The target was cytidine deaminase from Sordariomyceta.

Target sequence: MSPSAAAAAAAAAATRTGPPILSSASDSDVSQTCAAHGLTRAEFDALREQAQANKARAYCPYSNFRVGAALLAGDGALVGGANVENASYPVTTCAERVAFGRAVTDGHHRAGFRAVAIATDLASPGSPCGMCRQCIREFCDLSVPIIMFDKDSNFCVLKLEELLPLSFGPDELGVPDPSKPRGGKA

Starting minibinder: SDEGLSPEEKAVFFRMREATNMMRDHAATLEEAREHLEDLYPDYPELIVSALEEFVEAAAAEAANQ

The predicted pose of the binder on its target:
């Protein structure tokens, strides 16, 4: 490799911000992720499969940008979602918010959420939008892993606190965090 | 004329903006957004340029707010 090519490679690596991109095909990457976040391999695989499969369920005639989501609740439920677009852009509902709407109306929030996965058709892992980060903040502990899959199931993982530093949540407004039931303490 | 987009061009530009908004919201890069629009709308290169300019401006504004 010429010095110029090595310098260009180093510069590209230096400009990469965010977590390392991992591979679902790497047993080591998946194993380490599962160990770090208290997931079984089967749970990780189910999150990946459902998030990827839910892209096909998107209603996205305006953007043609599919997002699939999967939530793992503490009761073992795996709840999916996909983006549902509207001609009036502000009415568009992201995959994560669809999934949380389903999970909450089905009562799964009472057991808390252990992981959130999204999948897009991007060539590198995409992340939840700001509204979806705030939606996750409402129902999930700040330590919840957010697993972000690209079109080839390469992935990044961040905890919610890393995506939403100094976040505004129910505790900031004097309301108990719904994912962390508080006894009737004063 | 700059405000004289045809109804077809307005509809295409609307869809371009929906795509770039969704992609930006999911941290897509400018190159990923460009590729997406070029794949979908190869016949509208000037509209693609306009949508990508908005993408860059919006991403910069979001970074400043975070």
């Amino acid at each position: 490799m010429s010095p110029s090519a090595a310098a260009a490679a180093a510069a590209a690596a230096a400009t990469r911000t965010g977590p390392p991109i991992l591979s679902s095909a790497s047993d080591s990457d998946v194993s380490q992720t599962c160990a770090a976040h208290g997931l079984t391999r089967a749970e990780f695989d189910a999150l990946r499969e459902q998030a990827q499969a839910n892209k096909a369920r998107a209603y996205c005639p305006y953007s043609n940008f599919r997002v699939g989501a999967a939530l793992l609740a503490g009761d073992g439920a795996l709840v999916g979602g996909a983006n549902v677009e509207n001609a009036s852009y502000p009415v568009t509902t992201c995959a994560e918010r669809v999934a949380f709407g389903r999970a909450v109306t089905d009562g799964h929030h009472r057991a808390g959420f252990r992981a959130v996965a999204i999948a897009t058709d991007l060539a590198s892992p995409g992340s939840p939008c700001g509204m979806c980060r705030q939606c996750i903040r409402e129902f999930c502990d700040l330590s919840v892993p957010i697993i972000m899959f690209d079109k080839d199931s390469n992935f990044c993982v961040l905890k919610l606190e890393e995506l939403l530093p100094l976040s505004f949540g129910p505790d900031e407004l004097g309301v108990p965090d719904p994912s962390k039931p508080r006894g009737g303490k004063a | 004329s700059d405000e004289g987009l045809s109804p077809e061009e307005k509809a295409v530009f609307f869809r371009m903006r929906e795509a770039t908004n969704m992609m930006r919201d999911h941290a897509a890069t400018l190159e990923e957004a460009r590729e997406h629009l070029e794949d979908l709308y190869p016949d509208y290169p000037e509209l693609i340029v306009s949508a990508l300019e908005e993408f860059v401006e919006a991403a910069a504004a979001e970074a400043a707010n975070q």

No experiments stand behind these structures and binding outcomes; all are predictions.

In the first trial, the binder with Arg15→Leu + Glu18→Trp + Asp25→Trp + Glu32→Ile was predicted to bind far less tightly than the starting design. Originally, Arg15, Glu18 and Asp25 on helix 1 lay against target Tyr62, Ser63, Tyr89 and Cys129, while Glu32 on helix 2 hydrogen-bonded to target Ala123 and Ser124. Isoleucine cannot make those side-chain bonds, and the tryptophans may have been too bulky, but no reliable complex emerged to show which mattered.

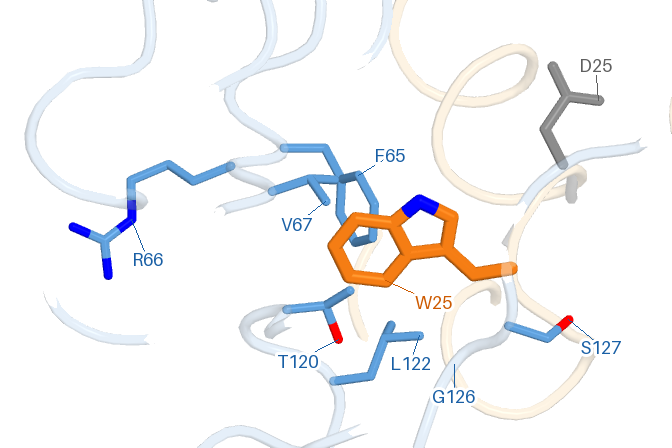
Asp25→Trp overlaid on the earlier pose near target Phe65, Val67 and Ser127, with the old side chain gray, the new one orange and target residues blue. Only one of the repeated predictions is pictured each time, with dashes for its possible hydrogen bonds; the text follows the consensus of the predictions, so the two can differ.

With Glu18→Lys + Ala19→Gln + Met22→Arg + Met23→Gln, the binder greatly underperformed the starting design in the prediction. Its placement became uncertain. Ala19 had sat against target Ser63, and both methionines against target Phe65, so long polar side chains may have spoiled a close, partly hydrophobic fit.

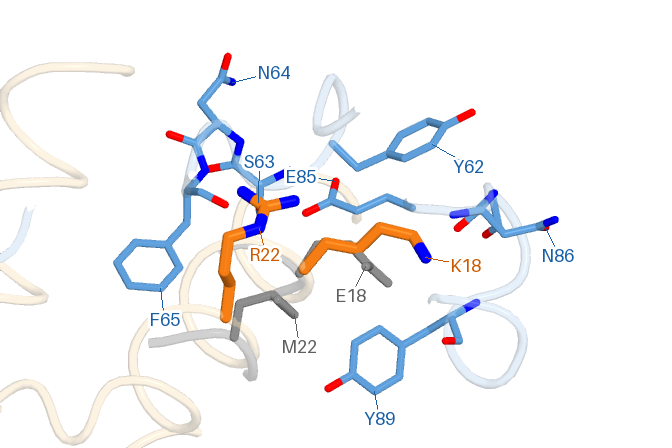
Met22→Arg and Glu18→Lys overlaid on the earlier pose near target Tyr62, Ser63, Phe65 and Tyr89.

Carrying Met23→Lys + His26→Leu, the binder was probably much weaker than the starting design. Both original residues rested on target Phe65, and His26 also touched target Val67 and made a backbone-to-backbone hydrogen bond with target Ser127. No dependable pose remained, perhaps because lysine brought charge to a hydrophobic surface or leucine fitted poorly where a flat ring had been.

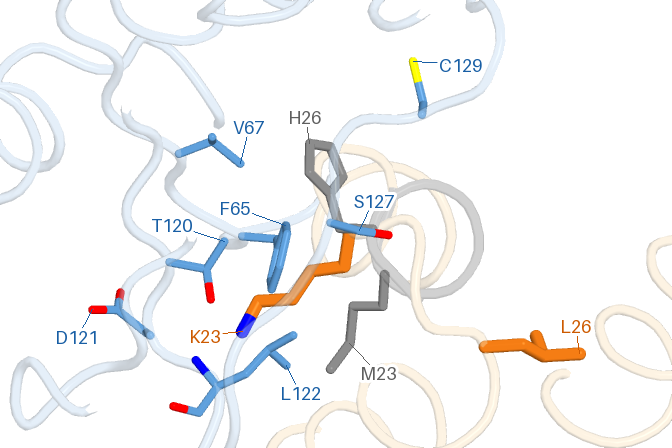
His26→Leu and Met23→Lys overlaid on the earlier pose near target Phe65, Val67 and Ser127.

For Phe14→Met + Ala27→Gly, computed affinity improved on the starting design, and this became the best design so far. Phe14 on helix 1 had only grazed target Tyr62 and Ala87, whereas Met14 formed a hydrogen bond from its backbone to target Tyr89. Position 27, in the following loop, brushed target Ser127 before and after. Either a small shift of the helix or a more flexible loop could have helped.

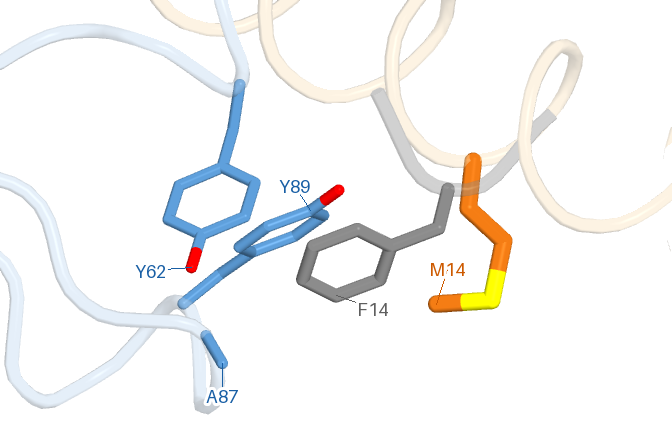
Phe14→Met beside target Tyr62, Ala87 and Tyr89.

Set against the best design so far, the Glu18→Pro + Thr29→Val variant was predicted to bind more weakly. Pro18 still met target Tyr62, Ser63 and Tyr89, and it removed a negative charge near target Glu85, while Val29 in the loop just reached target Arg16. However, the binder lost Met14's hydrogen bond and Met22's contact with target Ser63. Proline lacks the amide hydrogen a helix needs and may have distorted helix 1.

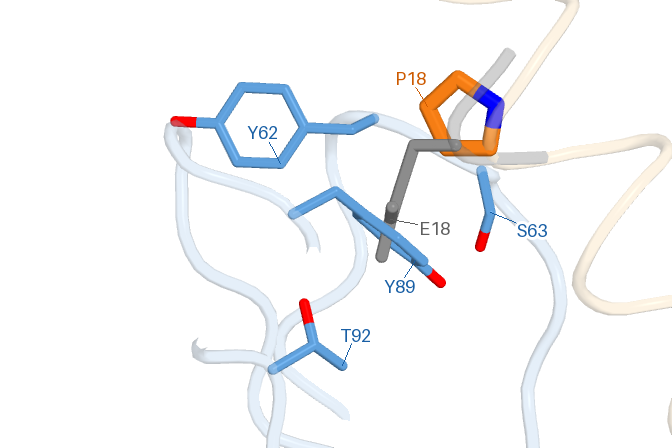
Glu18→Pro beside target Tyr62, Ser63 and Tyr89.

The Glu18→Phe + Phe55→Tyr variant was expected to bind more tightly than the best design so far, and took its place. Phe18 kept the glutamate's contacts and added target Glu85 and Asn86. The binder's Asn21 and Met22 now lay against target Tyr89, which hydrogen-bonded to the backbone of Met22 instead of Met14. Position 55 on helix 3 stayed out of contact, so the likelier cause was a neutral ring filling the site without repelling target Glu85, although it was not tested alone.

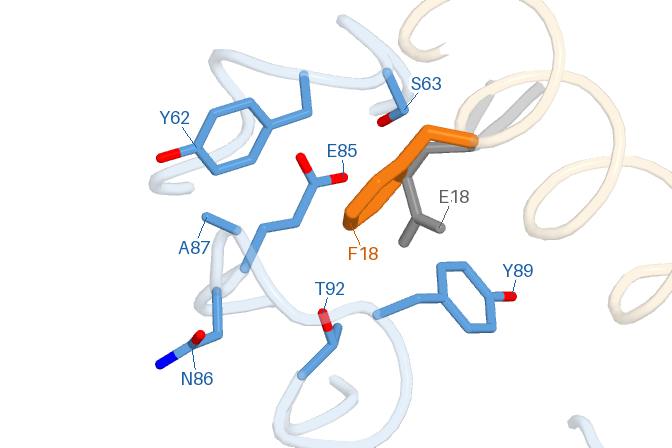
Glu18→Phe among target Tyr62, Ser63, Glu85, Asn86 and Tyr89.

With Glu32→Asp + Tyr41→Trp, the modelled binder underperformed the best design so far. Asp32 still touched target Leu122 and bonded to the backbone of target Ala123, but both hydrogen bonds to target Ser124 were gone, plausibly because aspartate is one carbon shorter. Trp41, in a loop, skimmed target Tyr62 just as the tyrosine had. Elsewhere, the binder's His36 gained target Phe65 and Met22 lost target Ser63.

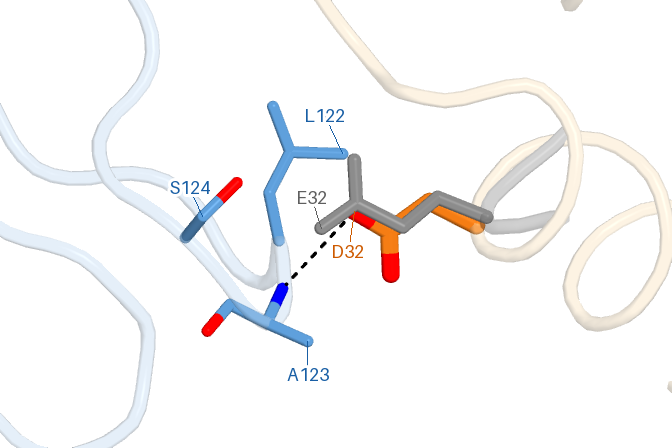
Glu32→Asp beside target Leu122, Ala123 and Ser124.

Carrying Arg15→Asn + Phe18→Gln, the binder was probably far weaker than the best design so far. Asn15 remained against target Tyr62, but Gln18 kept only target Tyr89 among the ring's partners. The binder's Asn21 and Met22 also let go of that tyrosine, suggesting that Phe18 had supported the packing of its neighbours.

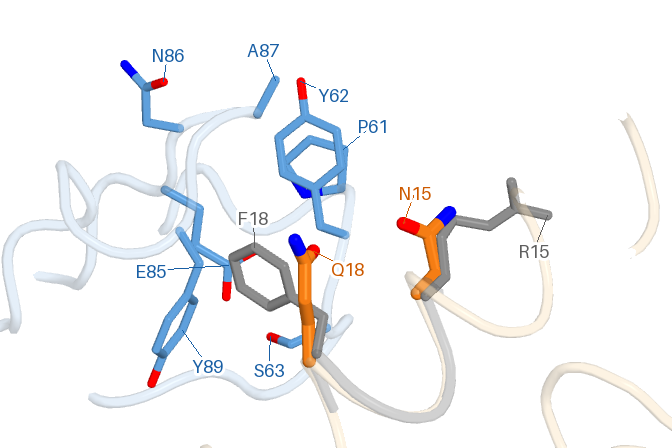
Phe18→Gln and Arg15→Asn near target Tyr62, Glu85 and Tyr89.

For His26→Asn + Leu30→Tyr, predicted affinity was about level with the best design so far, which was retained. Asn26 gave up target Val67 but kept target Phe65 and the backbone bond to target Ser127, adding another hydrogen bond to that serine's backbone. This may have offset the loss of Met22's contact with target Phe65 and its bond to target Tyr89. Position 30 on helix 2 had no lasting contact in either form.

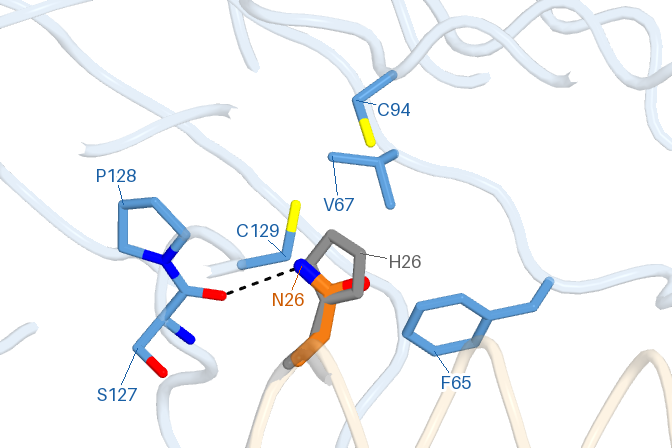
His26→Asn beside target Phe65, Val67 and Ser127.

Against the best design so far, the Phe18→Leu + Glu32→Lys variant was computed to bind much more weakly. It had no trustworthy pose. Leucine offered less surface than the ring, and lysine could not accept hydrogen bonds from target Ala123 and Ser124 as glutamate could. Two separate patches may thus have weakened together.

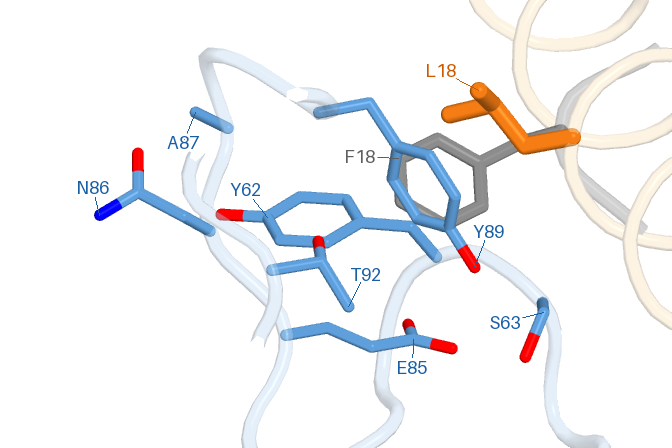
Phe18→Leu among target Tyr62, Glu85, Asn86 and Tyr89.

The Met14→Phe + Phe18→Asp variant was expected to bind less tightly than the best design so far. Neither residue at position 14 held a consistent contact. Asp18 reached target Tyr62 and Tyr89 but lost target Ser63, Glu85 and Asn86, and a short, acidic side chain was probably a poor match for a site bordered by a glutamate.

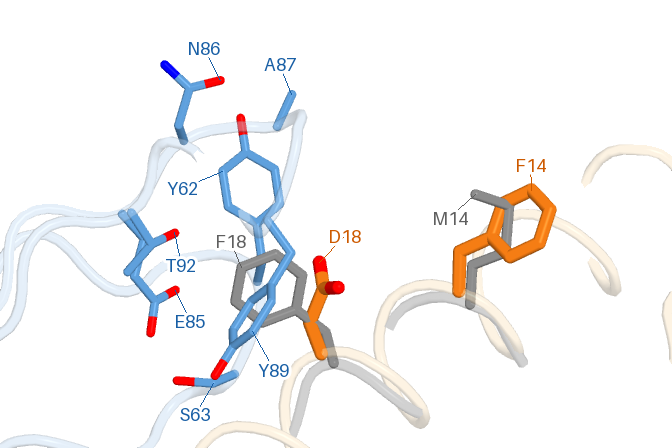
Phe18→Asp and Met14→Phe near target Tyr62, Glu85 and Tyr89.

With Phe18→Tyr + Gly27→Thr, the binder underperformed the best design so far in the prediction. Tyr18 retained most of the ring's packing and hydrogen-bonded to target Thr92 and the backbone of target Asn86, while Thr27 bonded to target Ser127. These added contacts did not explain the decline. Burying hydroxyls may have cost more than the bonds repaid, or the loop may have preferred glycine.

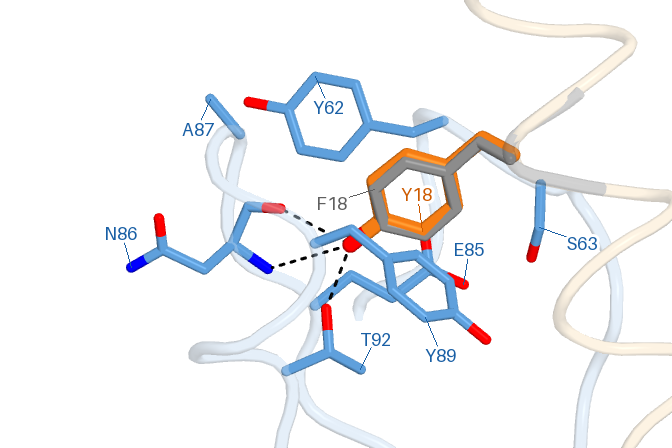
Phe18→Tyr beside target Asn86, Tyr89 and Thr92.

Carrying Glu32→Met + Tyr41→Val, the binder was probably weaker than the best design so far. Met32 lay along target Leu122, Ala123 and Ser124 without any of the glutamate's hydrogen bonds, and Val41 lost the faint contact with target Tyr62. Met22 also left target Ser63. New bonds from the binder's Arg15 to the backbone of target Pro61 and Tyr62, and contact between His36 and target Phe65, apparently did not compensate.

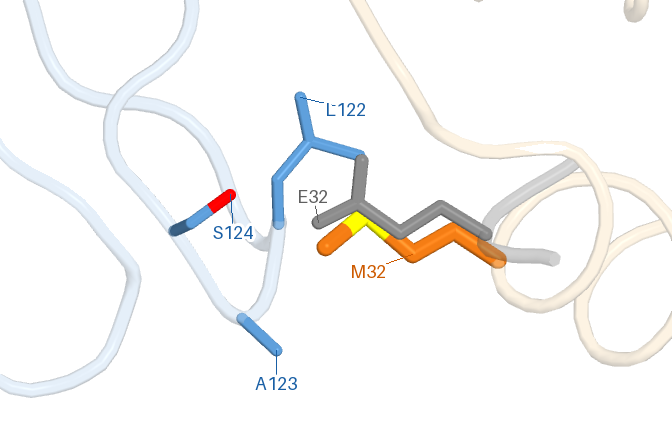
Glu32→Met beside target Leu122, Ala123 and Ser124.

For Met14→Phe + Asn21→Leu + Arg24→Met + Ala33→Val, computed affinity improved over the best design so far, and all four replacements were kept. The restored Phe14 now settled against target Tyr62 and Ala87, and Leu21 gave target Tyr89 a hydrophobic partner in place of an amide. Met22 gained target Glu85, although Glu32 lost its bond to the backbone of target Ser124. Positions 24 and 33 stayed clear of the target. Better packing around the two tyrosines was a plausible cause, but no single replacement could be credited.

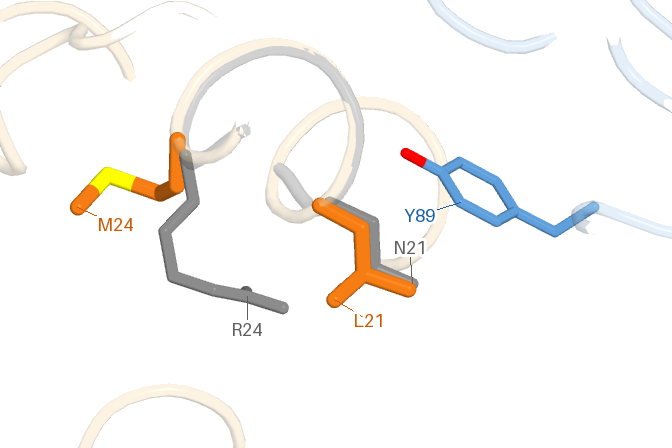
Asn21→Leu and Arg24→Met shown with target Tyr89.

Compared with the best design so far, the Arg15→Leu + Ala28→Val variant was predicted to bind far more weakly. No convincing complex was obtained. Arg15 had lain against target Tyr62, and Ala28 in the loop against target Leu122. Leucine may have been a poor substitute for arginine's long reach along the ring, or branched valine may have crowded the loop contact.

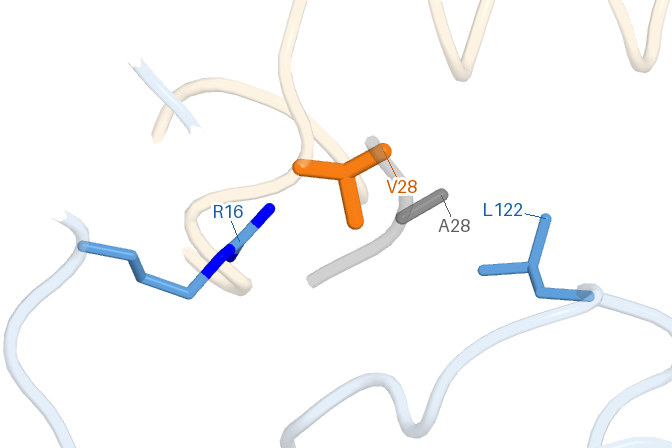
Ala28→Val near target Arg16 and Leu122.

The Phe13→Lys + Thr29→Ser variant was expected to bind about as well as the best design so far, and was not adopted. Neither position, on helix 1 or in the loop, held the target before or after, which probably explained why even an added charge was tolerated.

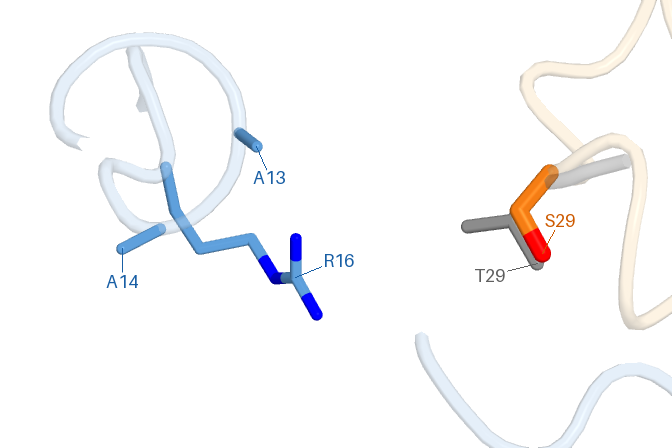
Thr29→Ser near target Ala13, Ala14 and Arg16.

The best design overall carried Glu18→Phe + Asn21→Leu + Arg24→Met + Ala27→Gly + Ala33→Val + Phe55→Tyr, with position 14 back at phenylalanine. It was predicted to bind far better than the starting design, with a confidently modelled interface.

Final sequence: SDEGLSPEEKAVFFRMRFATLMMMDHGATLEEVREHLEDLYPDYPELIVSALEEYVEAAAAEAANQ

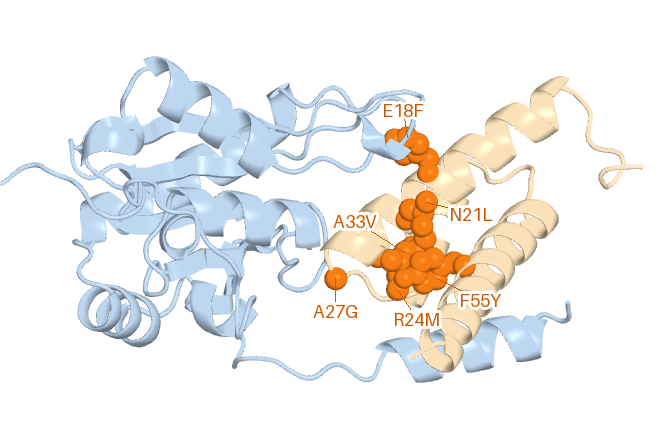
The final complex, with the target pale blue, the binder pale orange and side chains that differ from the start as orange spheres.

The predictions favored a largely hydrophobic face on helix 1, laid across target Tyr62, Phe65 and Tyr89. At its centre, binder position 18 did best as phenylalanine, a neutral ring beside target Glu85. Phe14 and Arg15 flanked target Tyr62, small Ala19 sat against target Ser63, and Met22 and Met23 covered target Phe65. Target Tyr89 was held by Leu21, Met22 and a hydrogen bond to Asp25. Binder position 26 accepted histidine or asparagine, both preserving the backbone bond to target Ser127.

Beyond that helix, the predictions favored small residues at binder positions 27 and 28, and glutamate at 32 against target Leu122, although its hydrogen bonds did not persist in the final model. The binder's His36 and Leu40 rested on target Asn64, with His36 also bonding to the backbone of target Ser63, but neither was varied. Since replacements always came in groups, the warnings remained inferences: avoid charge or proline at 18, polar substitutes for the methionines at 22 and 23, and the loss of Arg15 or Glu32. Extra hydrogen bonds were no guarantee of better predicted binding.